Target: Panacea domain-containing protein, from Bacillota.

Target sequence: MYKALDIARYILYIYTQMGLPITNLKLQKMLYFVQRESLRVNDEAMFKEVIEAWQFGPVVPEVYYRYAGYGGMKIEVFEDPKIYINSNDINLIDNVIERYKNQNPWLMVDETHSRGLAWDRACSNCQSFYHPIISLEEIKNYG

Starting binder: QINPPRDMYMGADLTKEEKLAAIKEDLKLLGQAIQHAKEKNRPIHPAFVIWYKQLEEVYEEIQ

Co-folded model of the target and the binder:
Amino acid sequence: MYKALDIARYILYIYTQMGLPITNLKLQKMLYFVQRESLRVNDEAMFKEVIEAWQFGPVVPEVYYRYAGYGGMKIEVFEDPKIYINSNDINLIDNVIERYKNQNPWLMVDETHSRGLAWDRACSNCQSFYHPIISLEEIKNYG
Amino acid sequence: QINPPRDMYMGADLTKEEKLAAIKEDLKLLGQAIQHAKEKNRPIHPAFVIWYKQLEEVYEEIQ
């Protein structure tokens, strides 16, 4: 299990190396899809930090606020973050990176907003005045 | 519980020009997502049209 910020720095670095740097919006969707894939494939979370249901879909607030200064600008990470991630988990992350590398971030948001999936369920089961937590069980079963 | 589009752009450590460029890019991408759903005859979450209008309003406020 890794820190969400370490997974985020890896994702940002790889996309920068590919010449396809991403915004904070797409980064949050990538973190969610990596977590979902890890729960589906390995029955284990990639990171422990909470995921909340925000207007534009699932967000890891700890990572969101780290990059909030970029606003809607692309985030470039040119230096190798030198983060240890085992080879099995690297392959998992790299597959998600490749899957979404050319995807429009707003279509990724739409995917997460689908009726009956984890984001939609979190909002249906909460009061509308705060950002509800999307549990790991919900992500695994309805992600 | 919803993070309004305004906060994503207005609260950033960006110049006016950078904020406008970022919003304009997102209007383009959001518009492409809405159009893609129409071309595929697939429903898109109804909030997307609302978000598009909200982003236009933020663009005009800064401009």
């Amino acid at each position: 299990m890794y820190k969400a910020l370490d997974i985020a720095r890896y994702i940002l670095y790889i996309y920068t190396q590919m010449g396809l740097p991403i915004t904070n919006l797409k980064l949050q969707k990538m973190l969610y899809f990596v977590q979902r894939e890890s729960l589906r494939v390995n029955d284990e979370a990639m990171f422990k930090e909470v995921i909340e249901a925000w207007q534009f879909g699932p967000v890891v607030p700890e990572v969101y606020y780290r990059y909030a200064g970029y606003g809607g600008m692309k985030i470039e990470v040119f230096e190798d973050p030198k983060i240890y991630i085992n080879s099995n988990d690297i392959n998992l992350i790299d597959n998600v990176i490749e899957r979404y590398k050319n995807q429009n971030p707003w279509l990724m948001v739409d995917e997460t907003h689908s009726r009956g999936l984890a984001w939609d369920r979190a909002c249906s089961n909460c009061q509308s005045f705060y950002h509800p937590i999307i549990s790991l069980e919900e992500i695994k079963n309805y992600g | 519980q919803i993070n309004p589009p305004r906060d994503m752009y207005m609260g950033a450590d960006l110049t006016k020009e950078e904020k406008l460029a970022a919003i304009k890019e997102d209007l383009k991408l959001l518009g492409q997502a809405i159009q893609h759903a129409k071309e595929k005859n697939r429903p898109i979450h109804p909030a997307f049209v609302i978000w598009y209008k909200q982003l236009e309003e933020v663009y005009e406020e800064i401009q």

All structures and outcomes here are computed predictions rather than measurements, and real binding may differ.

## Step 1: Q1L

Q: The binder's first residue, Q1, lies in a loop against target H131. What does Q1L do?

A: It is predicted to strengthen binding, and becomes the baseline. L1 only grazes target W54 and H131. A nonpolar side chain may suit these rings, but such light contact hardly explains the gain.

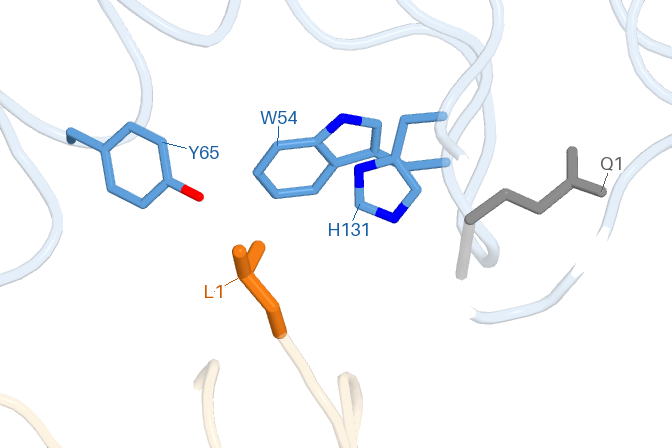
Q1L near target W54, Y65 and H131, with the old binder overlaid on the new pose, the old side chain gray, the new one orange and target residues blue. Dashes in these pictures mark polar contacts in a single prediction; the description keeps to bonds found in a majority of the models.

## Step 2: L30F

Q: In binder helix 2, L30 rests on target W106. How does the aromatic replacement L30F fare?

A: It underperforms in silico, so L30 stays. F30 still meets W106, but binder W51 loses contact with target W106 and V109. The larger ring may disturb the packing around it.

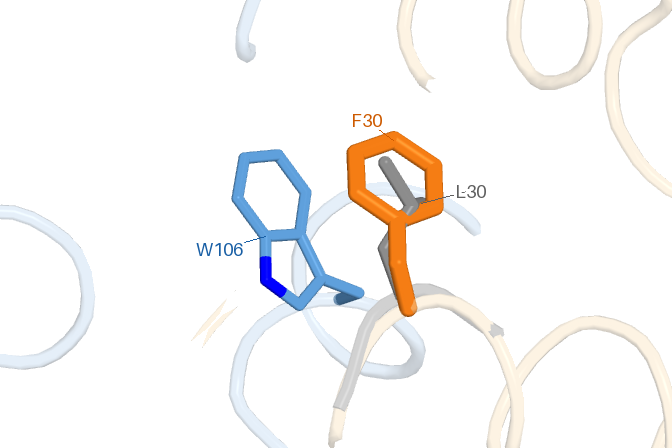
L30F beside target W106.

## Step 3: G11T and E56Q

Q: Binder G11, in helix 1, brushes target A68, G69 and G71, while binder E56, in helix 3, has no stable target contact. What follows from G11T with E56Q?

A: The pair is predicted to bind worse and is dropped. Neither new residue holds a target contact. Binder D13 gains a backbone hydrogen bond with target G69, but binder M8 loses target F56 and W106, and binder Y9 loses target G72. A branched threonine might displace helix 1, though the mutations are not tested separately.

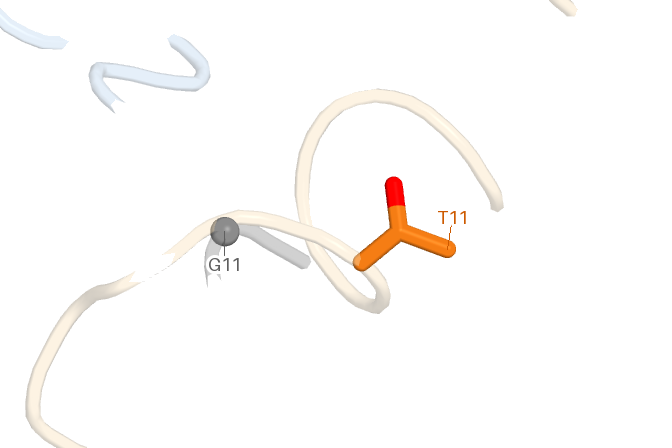
G11T, with the old binder overlaid on the new pose and no target residue near enough to draw.

## Step 4: L30Q

Q: What if binder L30, against target W106, turns polar through L30Q?

A: The modelled interaction gets weaker, and the baseline stands. Q30 still touches W106, while binder P4 loses target Q55. Together with L30F, this suggests that the site prefers a nonpolar side chain of moderate size.

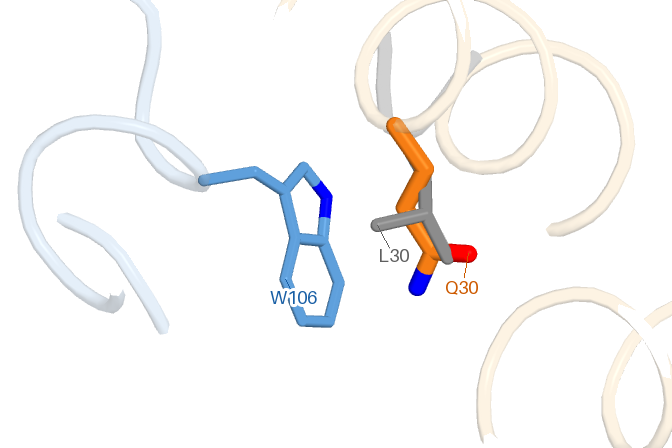
L30Q next to target W106.

## Step 5: E18G and L29M

Q: In binder helix 2, E18 lies against target M73, and L29 touches target N104 and hydrogen-bonds to it through the backbone. How do E18G and L29M perform together?

A: They underperform by a wide margin in silico and are discarded. M29 keeps both N104 contacts, but G18 scarcely reaches M73. Despite some new contacts elsewhere, binder M8 and D26 lose their packing with target W106, and binder L14 loses target Y70. Glycine may loosen the helix, although methionine could share the blame.

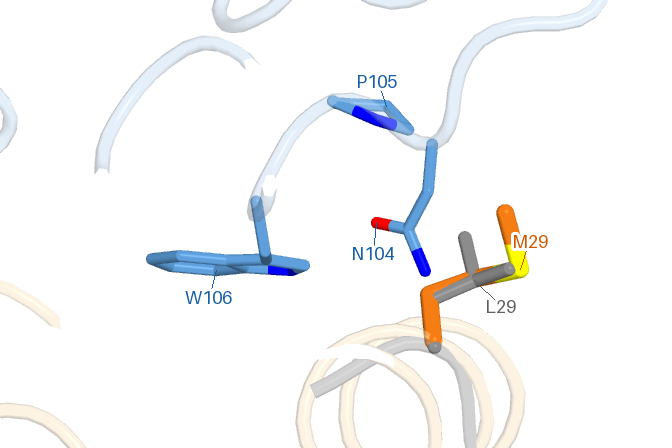
L29M with target N104, P105 and W106.

## Step 6: E18Y and D26L

Q: Binder E18 touches target M73, and further along helix 2, D26 sits against target W106 and hydrogen-bonds to it. What comes of E18Y plus D26L?

A: Predicted binding is far worse, and neither is kept. The binder cannot be placed reliably, so its new contacts are unknown. Leucine's inability to form the side-chain hydrogen bond is one possible cause, and tyrosine's bulk is another.

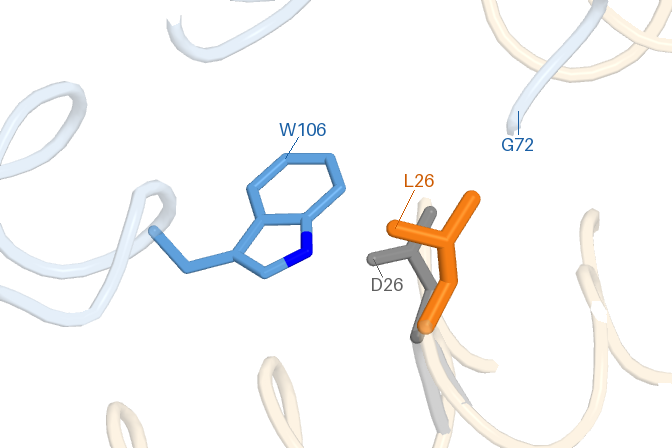
D26L with target G72 and W106.

## Step 7: G11S

Q: Binder G11 makes only glancing contact with target A68, G69 and G71. Does adding a small side chain through G11S matter?

A: Predicted binding is about the same, so G11 remains. S11 touches target G69 and hydrogen-bonds to its backbone, while binder M8 loses target W106. The gain and loss may cancel.

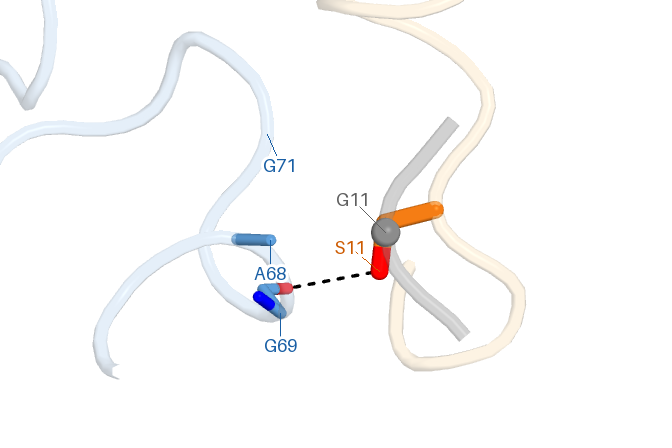
G11S near target A68, G69 and G71.

## Step 8: F48Y

Q: In binder helix 3, F48 nestles against target W106, V109 and D110. What is the effect of the hydroxyl added by F48Y?

A: The modelled interaction gets much weaker, and F48 is retained. Y48 hydrogen-bonds to the backbone of W106 and D110 but packs only against D110. Binder I44 and H45 lose contacts with that aspartate. The new bonds apparently cannot repay the lost nonpolar packing.

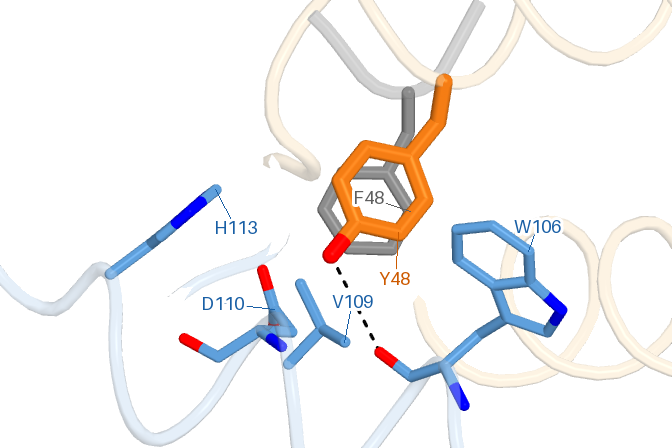
F48Y among target W106, V109, D110 and H113.

## Step 9: L14Q

Q: From a binder loop, L14 reaches target Y70 and M73. How does L14Q compare?

A: It is predicted to weaken binding and is set aside. Q14 keeps M73 but loses Y70. A polar amide is probably a poorer partner than leucine for this largely nonpolar patch.

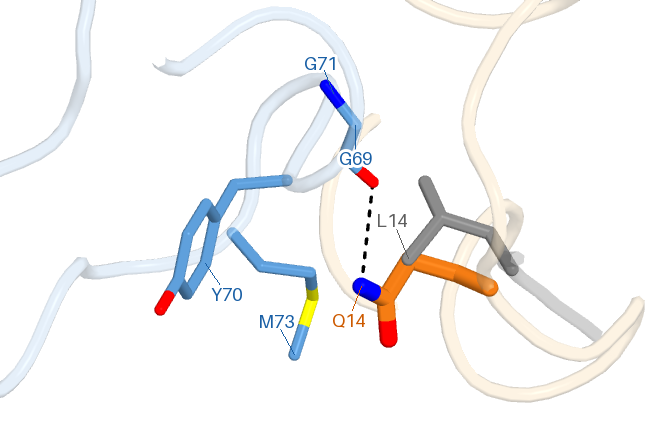
L14Q beside target G69, Y70, G71 and M73.

## Step 10: F48H

Q: F48H puts a smaller, polar ring where binder F48 meets target W106, V109 and D110. What happens?

A: The design is predicted to bind far worse, leaving the baseline unchanged. H48 touches D110 and hydrogen-bonds to the W106 backbone, but its packing with W106 and V109 is gone. Tyrosine shows the same pattern, which points to a need for a fully nonpolar ring.

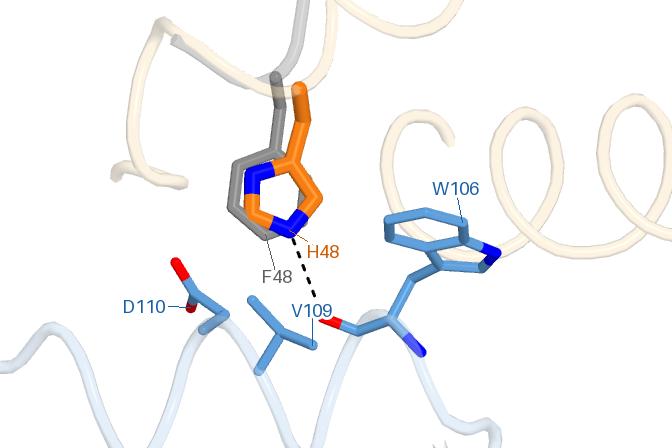
F48H with target W106, V109 and D110.

## Step 11: A33G

Q: A33, in binder helix 2, contacts target W106 and L107. What does removing its methyl group through A33G do?

A: The mutation greatly underperforms in silico, so alanine stays. G33 only skims target N104 and L107. Lost packing and glycine's low helix propensity may both contribute.

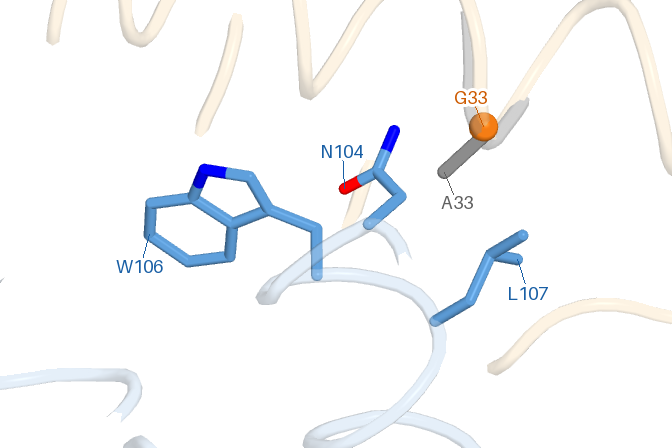
A33G near target N104, W106 and L107.

## Step 12: D26N

Q: Binder D26 has both a hydrogen bond and packing with target W106. How does D26N, similar in shape but uncharged, fare?

A: It is predicted to weaken binding sharply and is rejected. N26 keeps both contacts, while binder M8 loses W106, as it does harmlessly with G11S. The contacts therefore do not explain the drop. Perhaps the charge matters, since a carboxylate accepts hydrogen bonds more strongly than an amide.

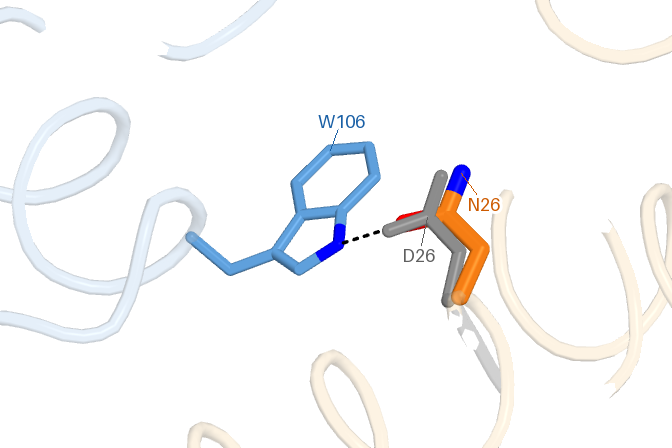
D26N beside target W106.

## Step 13: R42H

Q: Binder R42 sits in a loop with no lasting target contact. What does R42H bring?

A: The design ties with the baseline in silico, and R42 stays. H42 forms a hydrogen bond to target D110, which may be worth little more than the bonds to water it replaces.

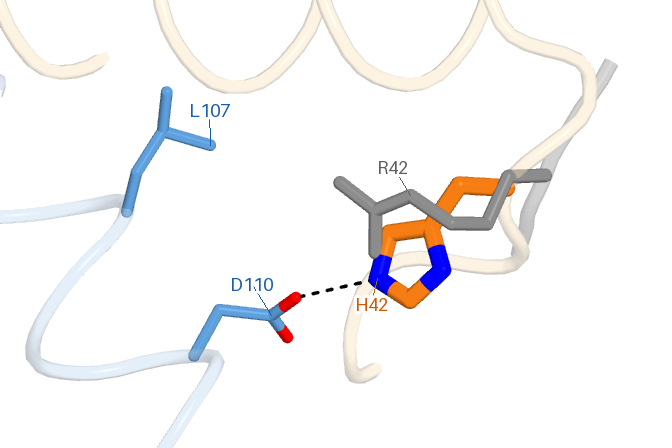
R42H near target L107 and D110.

## Step 14: P5T

Q: In binder helix 1, P5 leans on target F56. What is the result of P5T?

A: The modelled interaction is essentially unchanged, and the mutation is not adopted. T5 keeps F56 and adds a hydrogen bond to target Q55. Again, an extra polar contact seems to count for little.

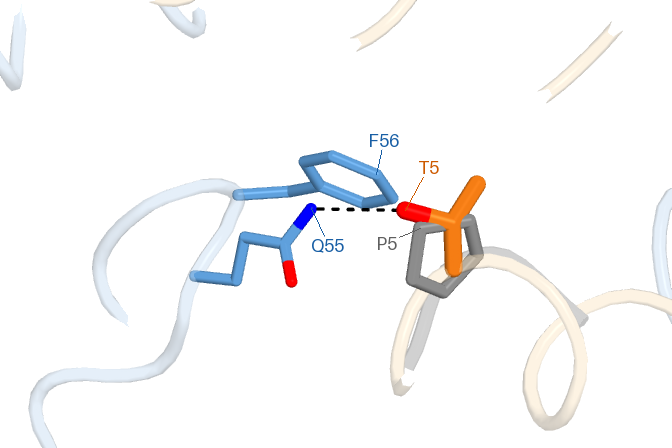
P5T with target Q55 and F56.

## Step 15: P5F

Q: What if the same binder proline, against target F56, gives way to an aromatic ring through P5F?

A: This design outperforms the baseline in silico and replaces it, carrying Q1L and P5F. F5 contacts both target F56 and W106, while binder M8 trades W106 for target G71, and binder D13 gains a backbone hydrogen bond with target G69. Bridging two aromatic residues, which neither proline nor threonine does, is the likely benefit.

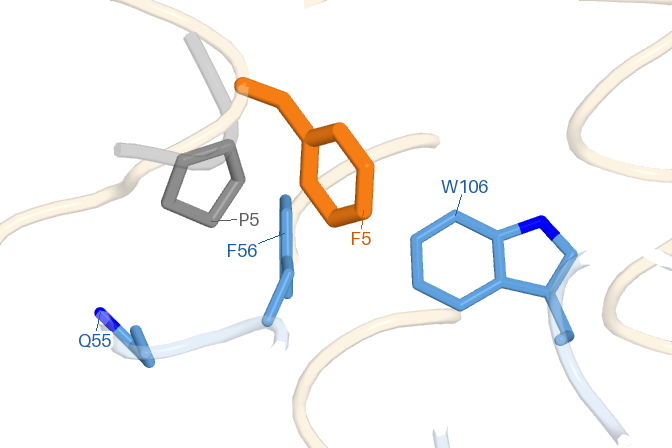
P5F among target Q55, F56 and W106.

## Step 16: I2S

Q: In the binder's opening loop, I2 touches target F129. How does I2S affect the design?

A: Predicted binding holds roughly level, and I2 is kept. S2 has no persistent target contact, suggesting that the contact with F129 contributes little.

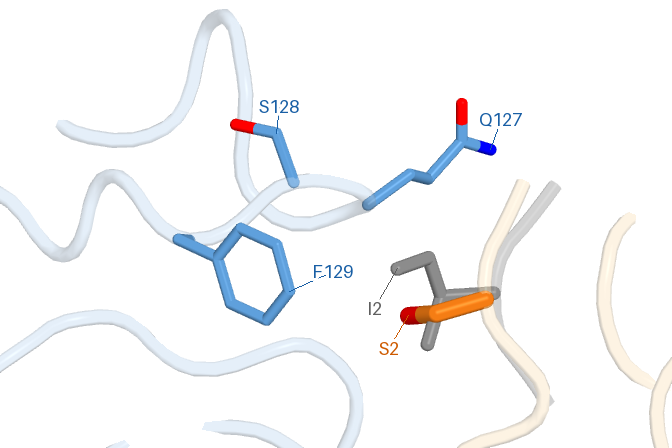
I2S near target Q127, S128 and F129.

## Step 17: Y9F and L14Y

Q: Binder Y9, in helix 1, lies on target G72, and binder L14 meets target Y70 and M73. What do Y9F and L14Y do together?

A: They make no clear difference in silico and are not carried forward. F9 adds M73 to its G72 contact, whereas Y14 keeps M73 but loses Y70. The effects may offset each other, or both may be small.

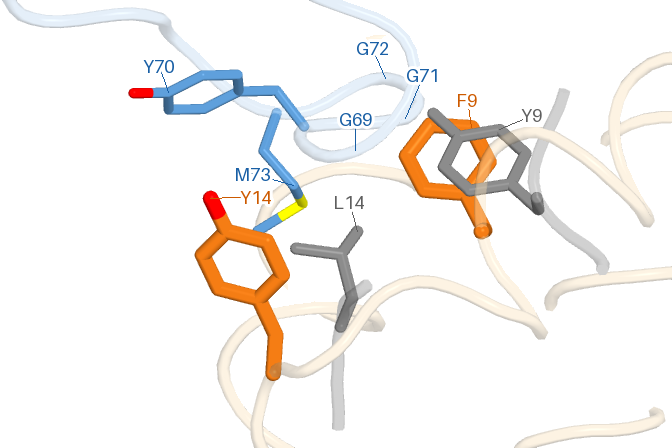
L14Y and Y9F along target G69, Y70, G71, G72 and M73.

## Step 18: P4A and P46D

Q: Binder P4, in helix 1, touches target Q55 and F56, while binder P46, in helix 3, has no stable target contact. What happens with P4A and P46D?

A: The modelled interaction gets stronger, and both join the baseline. A4 touches only F56, and D46 makes no consistent contact. Elsewhere, binder I44 gains target V109 and H113, and binder A22 gains target M73. Binder A33 loses target W106 and L107, and binder H45 loses its hydrogen bond to target D110. Replacing the prolines may let the helices settle differently, but neither mutation can be credited alone.

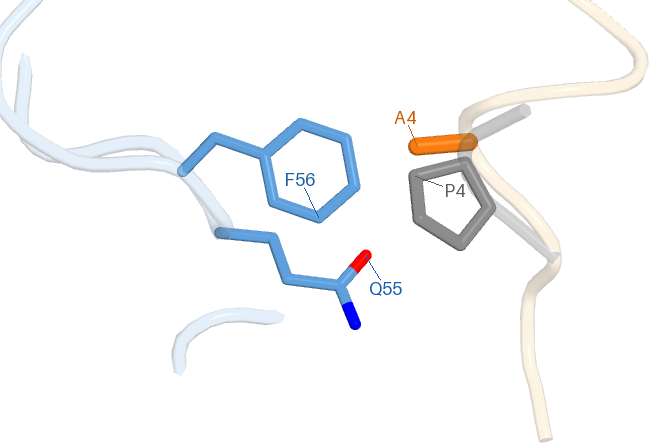
P4A beside target Q55 and F56.

## Step 19: T15S

Q: T15 is a binder loop residue without a regular partner on the target. Does T15S change anything?

A: The design is predicted to bind about as well as the baseline, which stays. S15 also lacks a lasting contact, so the missing methyl group probably matters little.

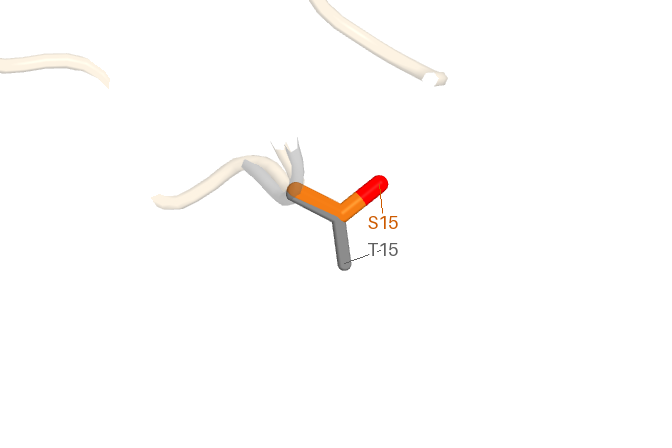
T15S, with no target residue close enough to show.

## What the predictions favor

The best design comes from step 18 and carries Q1L, P4A, P5F and P46D. It is predicted to bind far better than the starting binder, with a confidently modelled interface.

Final binder: LINAFRDMYMGADLTKEEKLAAIKEDLKLLGQAIQHAKEKNRPIHDAFVIWYKQLEEVYEEIQ

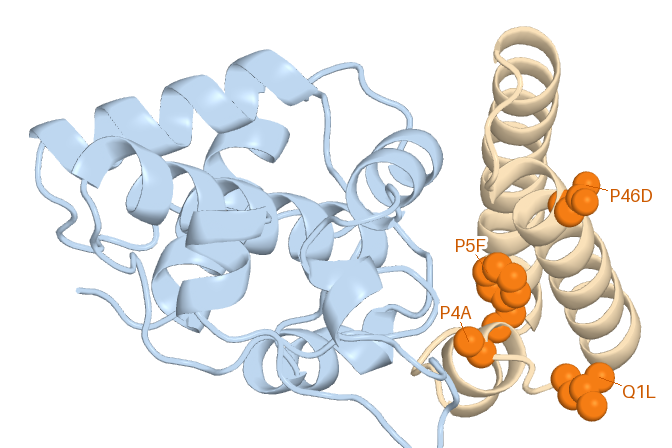
The final complex, with the target pale blue, the binder pale orange and side chains that differ from the start as orange spheres.

The predictions favor a binder that surrounds target W106 and F56 with mostly nonpolar side chains. On the binder, that means phenylalanine at position 5 to span both rings, phenylalanine at 48, and leucine at 30 in preference to a bulkier or polar residue. Binder W51 also touches both rings, though it is never varied. The key polar residue appears to be binder D26, whose hydrogen bond to target W106 is matched by asparagine without preserving predicted binding.

Around this core, binder position 14 favors leucine over glutamine against target Y70 and M73. Position 33 favors alanine over glycine, perhaps for helix stability, since the best design no longer has its packing. Alanine at 4 and aspartate at 46 are favored as a pair, and leucine at 1 helps for unclear reasons.

The changes to avoid are polar rings at binder position 48, loss of aspartate at 26, and new glycines in helix 2. Added hydrogen bonds from positions 5, 11 and 42 bring no predicted gain, and those from position 48 accompany a large predicted loss when they come at the expense of nonpolar packing.